The target is a bacterial BON domain-containing protein, and the sequence used here may be just one domain of it. The site is a set of β-strands and their adjoining loops, where hydrophobic side chains lie among charged and polar ones. The binder is an antibody Fv, numbered sequentially along each chain.

Target sequence: MQDRGERPEPGSASPGPLFEIRVRGHLGEKWSDWLGDLQVELLDSGEMVLTGRLADQAALMGLLNRLSRLNLTLLSVRQVSP

Starting design: VH: QVQLQQSGADLVRPGASVKLSCTASGFSITYQNIHWVKQRPEQGLEWIGRIFPYDGVTKYAPKFQDKATLTADTSSNTAYLQLSSLTSEDTAVYYCGRVLYQASWGQGTTLTVSS VL: DIVMTQSQKLMSTSVGDRVSITCKASQILTGLVAWYQQKPGQSPKPLIYLVTRRHTGVPDRFTGSGSGTDFTLTINNVQSDDLADYFCLQSLQTPFTFGAGTKLELK

Backbone model:
């Protein structure tokens, strides 16, 4: 059933679930380069929201680990749609 | 009160370049993606690209890759759209704005390219 | 590029009616669909983001719905102030793309 012949491109070409990730903290170096197609917005509340598709749970955990290394406090992770 | 104030209408010659400005008040552009959109009367809305002013990283629609240059100056809270090698196809209203949780758009800048 | 199709260019209605404006995407969208209102000589005004969420100050008679490729903006109890052009936007994948718009007018 599954096709193993194709490798995903960097940033994943396949649709995945849409995530909304809220963090708080200080931004460091040029971190937006590694976000891929995720959209970033600093809300008036001081929360930062990252929104976009992540291919699977491993991609999500990789992102969360990167956010932790930037000393950003994770406030919430929500799957907004399948 | 949140506002994006855009530069005034401009009339320019074909072949010239123009730099349109977009100054925010009520919020800092530094940690916001600032988007630019072109609107022609019968053509609808076209996304040009976006910039993240904190680090200057941009993304462009392919058709604007060689036409538009997005920059920002966080000290003046201003984003810029530069259009090069102007033709009559560049005659449009240009908007800057934010497009997701706190969507807000400027009043638009009318650009006319006339020989 | 993802194409956003608004098949009805013009819709006629009466004050008090319920109107549904549709937008169809050329591929499955996972929730990054927005709706905008535009009146002549004005910039687009944000109404809905993330398919269903109203922006601050938008009356609750405006509701968004849909999933997959089919999305709808519903205006309940249409007011004369609601007569405008309405556009959908997908912001899932660059380049971001807009529908061509649906003009709402009085009968």

Every structure and effect described here comes from comparing computed models, and none is measured.

At the start, heavy-chain CDR3 lies across the target strands around Glu41, heavy-chain CDR1 and CDR2 reach the target loop from Leu27 to Ser32, and the light chain meets target Leu18, Gln39 and Arg53. Each round mutates the best design so far, called the parent, and is judged against it.

The first round makes heavy-chain Y54V in CDR2, where the tyrosine rests on target Leu27 and hydrogen-bonds to the backbone of Gly28. Predicted affinity goes up, and the mutation is carried forward. The valine lies against target Glu29, while heavy-chain Tyr31 gains contacts with target Leu27 and Met48, and heavy-chain Val57 with target Ser32. Removing the ring may let these neighbours settle closer.

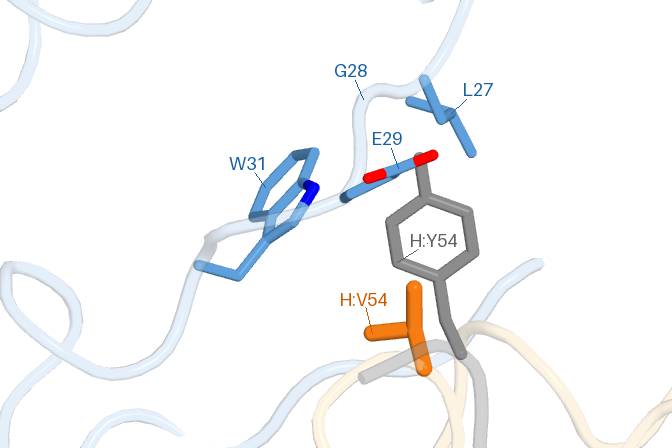
Heavy-chain Y54V, with the old side chain in gray, the new one in orange, and target Leu27, Gly28, Glu29 and Trp31 in blue. Here and below, any dashes link polar atoms that lie close in one sampled model; the text goes by what most predictions agree on, which may be fewer bonds.

Round two pairs heavy-chain F52L and Q102S. Phe52, in CDR2, touches target Trp31, Leu35 and Val40; Gln102, in CDR3, lies along target Glu41 and Leu43 and bonds to the Asp44 backbone. Should both be made, recognition is predicted to continue about as before, so the parent stays. Leu52 retains only target Val40, and Ser102 only a main-chain hydrogen bond to target Glu41. The lost contacts appear dispensable, at least in this combination.

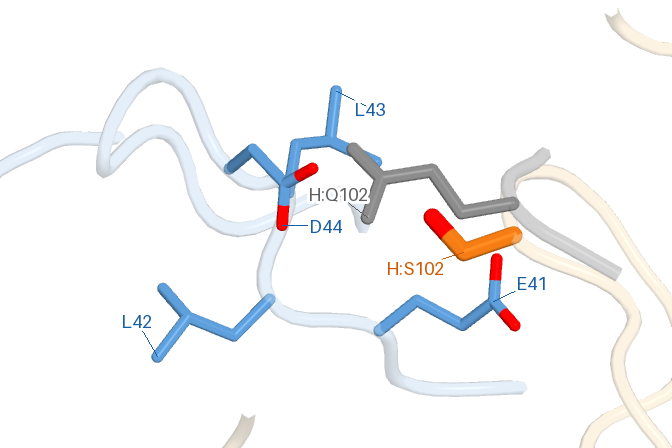
Heavy-chain Q102S beside target Glu41, Leu42, Leu43 and Asp44.

Heavy-chain L100Y replaces a CDR3 leucine that sits against target Thr51. Owing to this mutation, the modelled complex weakens greatly, and the leucine is kept. The variant cannot be placed reliably, so its contacts are unknown. The ring may be too bulky for this spot.

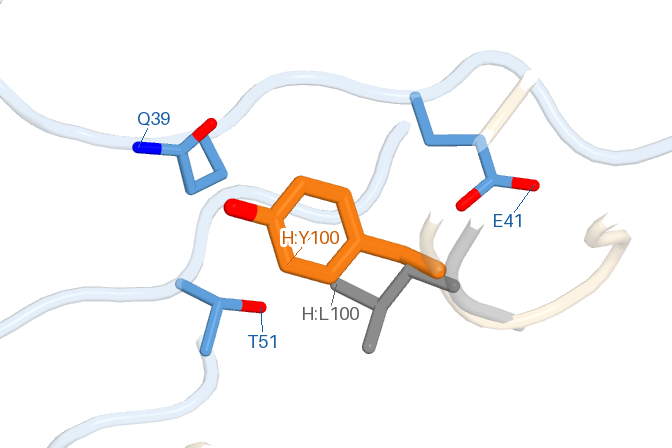
Heavy-chain L100Y near target Gln39, Glu41 and Thr51.

Round four evaluates heavy-chain Y101L. This CDR3 tyrosine covers target Glu20, Leu43 and Val49 and hydrogen-bonds to Glu20 and Thr51. The result is a far looser predicted binder than the parent, and it is dropped. Leucine keeps the main-chain bond to target Glu41 and still touches Val49, but no longer reaches Glu20, Leu43 or Thr51. Both the ring and its hydroxyl probably matter.

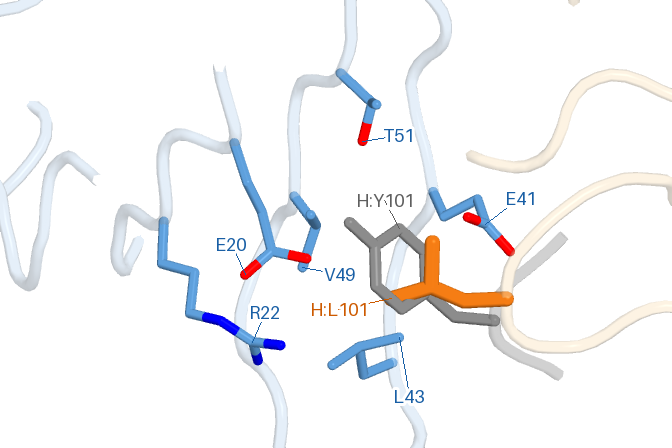
Heavy-chain Y101L among target Glu20, Glu41, Leu43, Val49 and Thr51.

Heavy-chain Y101F removes only the hydroxyl, the group that bonds to target Glu20 and Thr51. Predicted affinity goes down, and tyrosine stays. Phenylalanine preserves the packing but lacks both bonds. Its smaller penalty relative to leucine suggests that ring and hydroxyl each contribute.

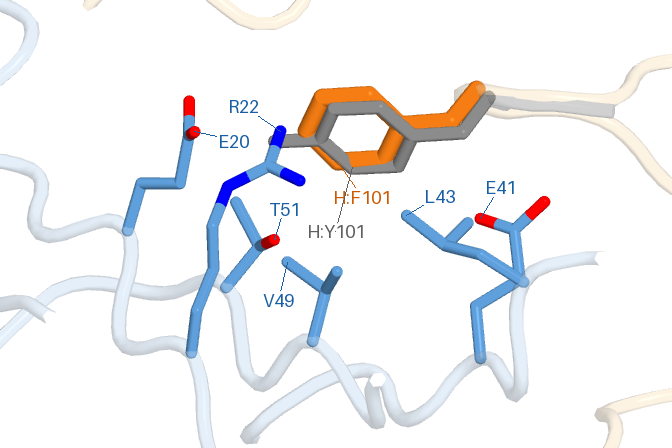
Heavy-chain Y101F among target Glu20, Glu41, Leu43, Val49 and Thr51.

Round six combines heavy-chain D55E and L100V. Asp55, in CDR2, hydrogen-bonds to the side chain and backbone of target Ser32, and Leu100 meets target Thr51. Should these be made, recognition is expected to deteriorate sharply, so neither is kept. Glu55 leans on target Trp31 instead of bonding to Ser32, and Val100 only grazes target Gln39 and Glu41. One side chain may be too long and the other too short, but their shares cannot be separated.

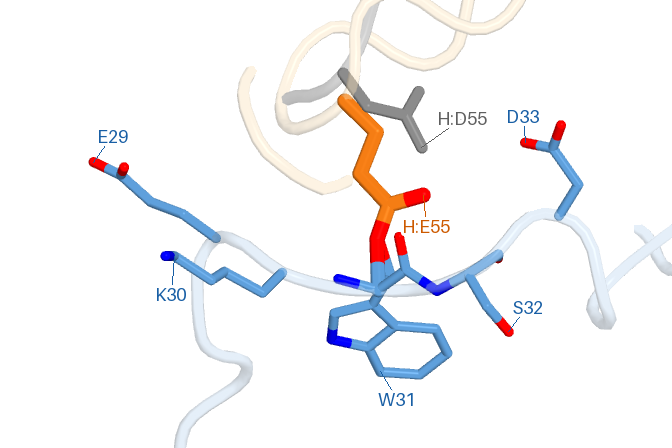
Heavy-chain D55E beside the target loop from Glu29 to Asp33.

Next, heavy-chain Y31W accompanies Y101F. Tyr31, in CDR1, bonds to the backbone of target Leu27 and Gly28 and touches Leu42 and Met48, while Tyr101 bonds to target Glu20 and Thr51. Owing to the pair, the complex is predicted to weaken, and the parent stands. Heavy-chain Trp31 keeps much of the packing and adds target His26, but both residues lose their side-chain hydrogen bonds. Y101F alone is similarly unfavourable, so the effect of the tryptophan is unclear.

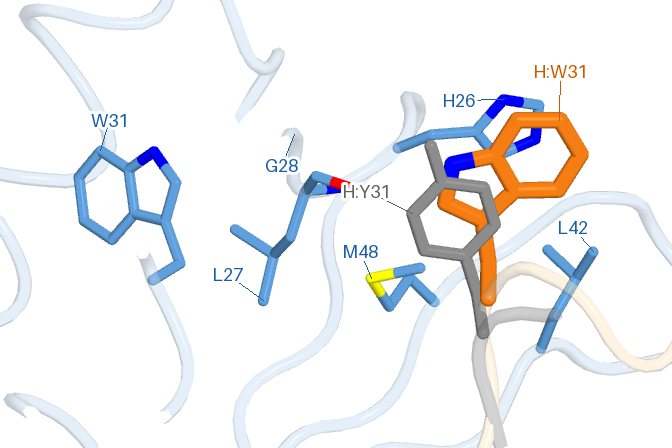
Heavy-chain Y31W with target His26, Leu27, Gly28, Leu42 and Met48.

In round eight it is heavy-chain F52N that is evaluated, at the ring facing target Trp31, Leu35 and Val40. The variant is modelled as a looser binder and is set aside. Asparagine touches target Trp31 and bonds to Ser32 but leaves Leu35 and Val40. Heavy-chain Asp55 also loses its bond to the target backbone, and heavy-chain Lys59 its salt bridge to target Asp37. A small polar group probably suits this hydrophobic patch poorly.

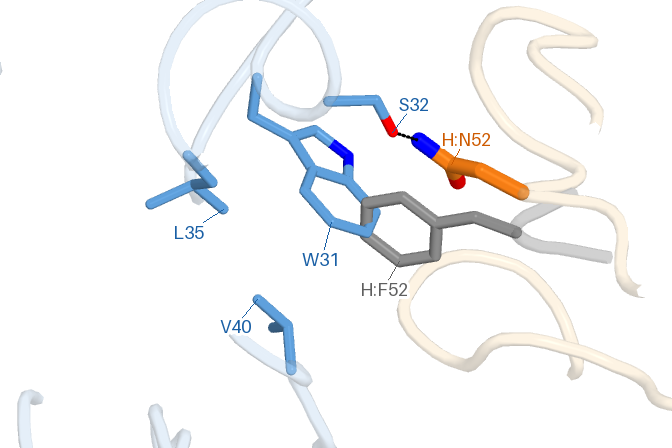
Heavy-chain F52N with target Trp31, Ser32, Leu35 and Val40.

Round nine joins heavy-chain L100Y to light-chain F96Y, changing CDR3 residues that touch target Thr51 and Gln39, respectively. Predicted affinity falls steeply, and both are discarded. Tyr100 now contacts target Gln39 and bonds to Thr51, but Tyr96 scarcely reaches target Gln39, and heavy-chain Tyr31 loses contacts with target Leu27 and Met48. The larger residue at 100 may shift the whole fit, and L100Y alone suffices for a large loss.

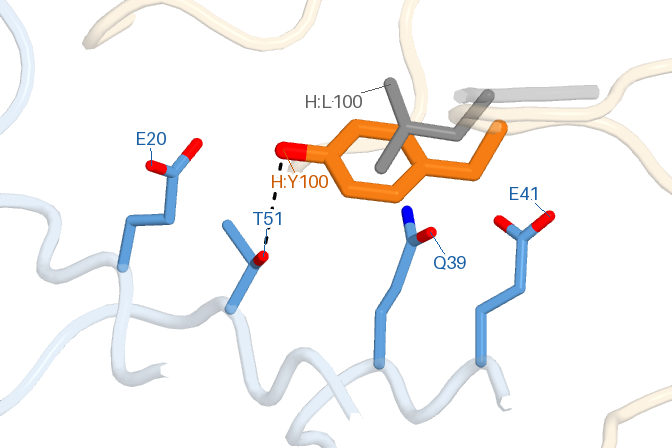
Heavy-chain L100Y with target Glu20, Gln39, Glu41 and Thr51.

Heavy-chain L100N and Q102Y alter the leucine on target Thr51 and the glutamine along target Glu41 and Leu43. Should both be made, predicted recognition deteriorates severely, so the parent remains. No dependable bound arrangement emerges, leaving no contacts to explain the loss. It fits the other replacements of Leu100, although Q102Y may contribute.

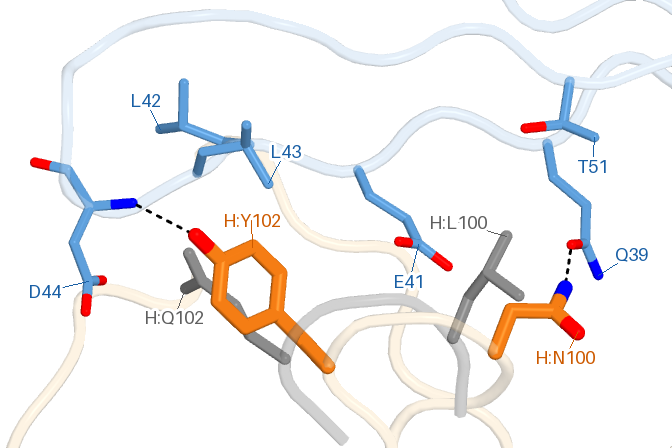
Heavy-chain L100N and Q102Y near target Gln39, Glu41, Leu43, Asp44 and Thr51.

Heavy-chain V54F puts a ring where valine meets target Glu29. Owing to it, the computed complex weakens, and valine is retained. Phenylalanine spreads over target Leu27, Gly28 and Trp31, and heavy-chain Arg50 and Phe52 gain contacts. However, heavy-chain Tyr31 loses its bond to target Leu27, and heavy-chain Val57 leaves target Ser32. Both contacts arrived with Y54V, suggesting that either aromatic residue at 54 hinders these neighbours.

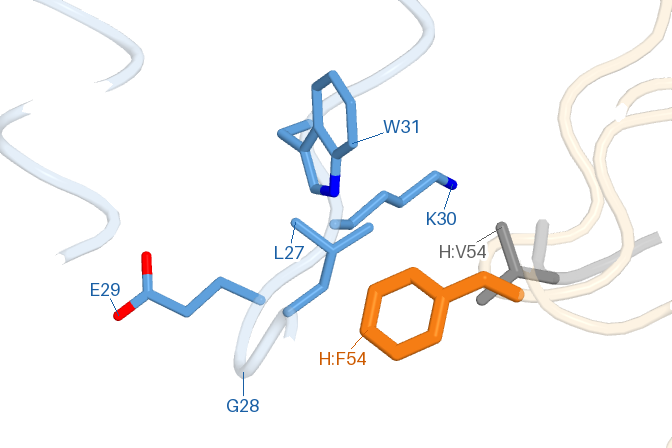
Heavy-chain V54F beside the target loop from Leu27 to Trp31.

Round twelve evaluates light-chain T94R, at a CDR3 threonine with no persistent target contact. The result is a tighter predicted binder and becomes the parent. Arg94 forms a salt bridge with target Asp37, taking over from heavy-chain Lys59. Heavy-chain Arg50 gains a bond to the backbone of target Leu38, and light-chain Ser91 one to target Gln39. The long, positive side chain probably reaches the carboxylate from a more favourable position.

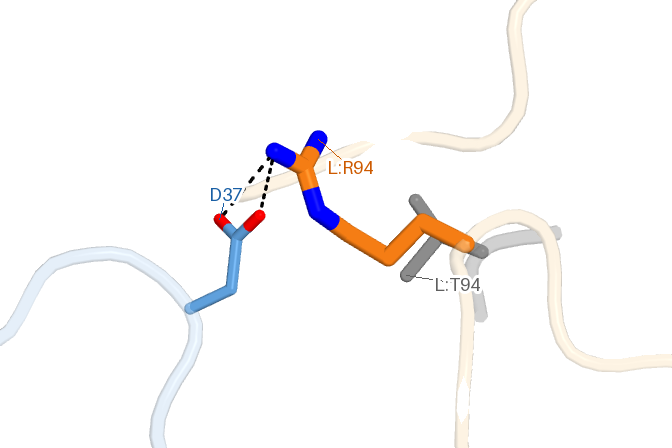
Light-chain T94R with target Asp37.

Heavy-chain F52Y then comes with light-chain R53K. In this parent, Phe52 touches target Trp31 and Val40, while light-chain Arg53, in CDR2, pairs with target Glu20 close to the like charges of target Arg22 and Arg78. Predicted affinity is essentially flat, and neither is adopted. Tyr52 keeps target Val40 and bonds to the Leu27 backbone, Lys53 makes no lasting contact, and heavy-chain Tyr31 loses its packing against target Leu42 and Met48. Gains and losses may cancel.

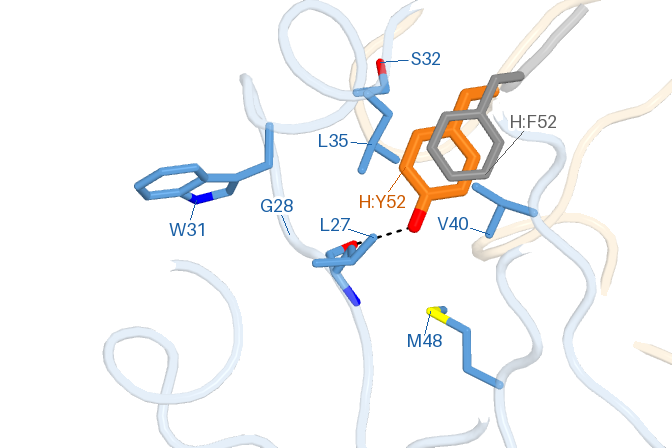
Heavy-chain F52Y with target Leu27, Trp31, Ser32, Leu35 and Val40.

Round fourteen makes heavy-chain N33M and light-chain L92D. Asn33, in CDR1, hydrogen-bonds to the backbone of target Val40, and Leu92, in CDR3, rests against target Arg53. Should both be made, recognition is predicted to improve, and the pair is carried forward. Met33 lies on target Gln39 and Val40, and Asp92 forms a salt bridge with target Arg53. Other contacts rearrange, with heavy-chain Tyr31 and Gln32 bonding to the target Leu42 backbone and heavy-chain Arg50 releasing target Leu38. Added packing and charge pairing are both plausible causes, but neither is isolated.

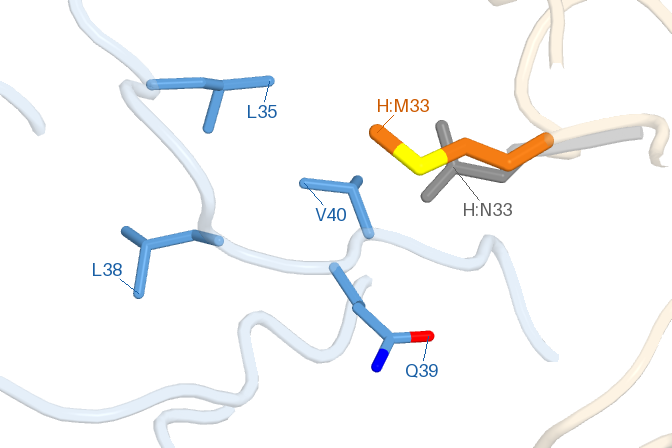
Heavy-chain N33M with target Leu35, Leu38, Gln39 and Val40.

It is light-chain G31Y that is evaluated next, at a CDR1 glycine that just brushes target Leu18 and Pro82. The variant is predicted to bind about as tightly as the parent, which stays. The tyrosine lies along target Val80, Ser81 and Pro82. Contact with this possibly mobile chain end seems to add little.

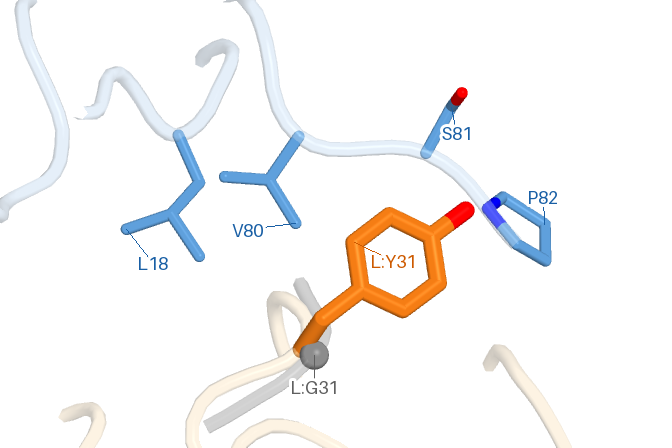
Light-chain G31Y with target Leu18, Val80, Ser81 and Pro82.

Light-chain T52S, evaluated in round sixteen, changes a CDR2 threonine that has no stable contact with the target. The resulting binder is modelled as roughly as tight as the parent and is not adopted. Serine also stays clear of the target, which probably explains the indifference.

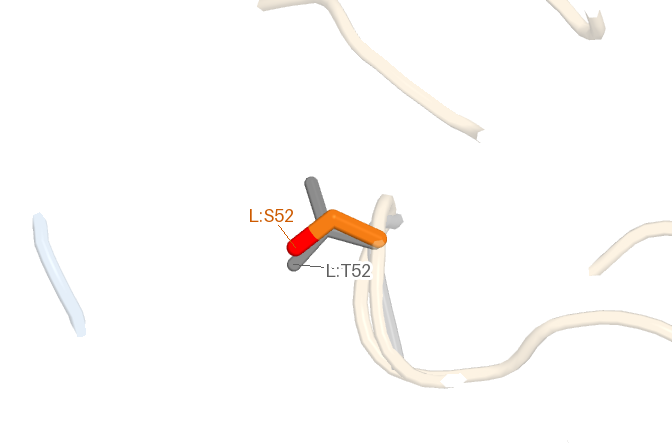
Light-chain T52S, with no target residue near enough to be drawn.

The best design carries heavy-chain N33M and Y54V with light-chain L92D and T94R. It is predicted to bind far better than the starting design, and its interface is modelled with confidence.

Final design: VH: QVQLQQSGADLVRPGASVKLSCTASGFSITYQMIHWVKQRPEQGLEWIGRIFPVDGVTKYAPKFQDKATLTADTSSNTAYLQLSSLTSEDTAVYYCGRVLYQASWGQGTTLTVSS VL: DIVMTQSQKLMSTSVGDRVSITCKASQILTGLVAWYQQKPGQSPKPLIYLVTRRHTGVPDRFTGSGSGTDFTLTINNVQSDDLADYFCLQSDQRPFTFGAGTKLELK

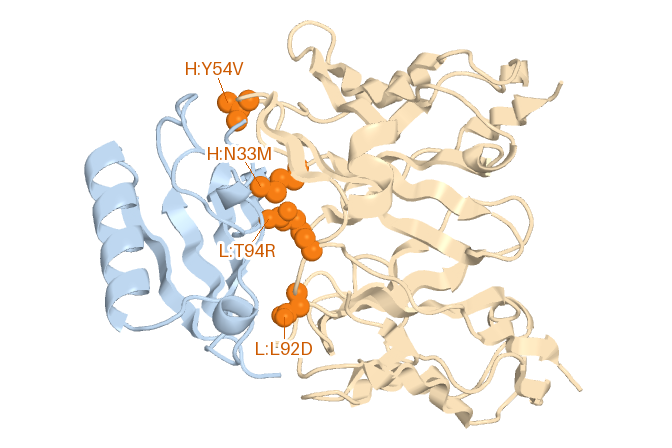
The whole final complex, with the target in pale blue, the binder in pale orange and the side chains that differ from the start as orange spheres.

The predictions favour a binder anchored on the strands by heavy-chain CDR3, with Leu100 against target Thr51 and Tyr101 offering a ring to target Leu43 and Val49 and a hydroxyl to Glu20 and Thr51. In heavy-chain CDR2, they favour a compact valine at 54 and a side chain at 52 hydrophobic enough to cover target Val40. Heavy-chain Tyr31 and Asp55 hydrogen-bond to the target loop, though neither is tested alone. Complementary charges suit light-chain CDR3: Arg94 facing target Asp37 and, in company with heavy-chain Met33, Asp92 facing target Arg53.

Changes at light-chain 31 and 52 bring no clear predicted gain. The changes to avoid lie in the heavy chain: replacing Leu100, stripping the ring or hydroxyl from Tyr101, placing a small polar residue at 52, or putting an aromatic ring at 54.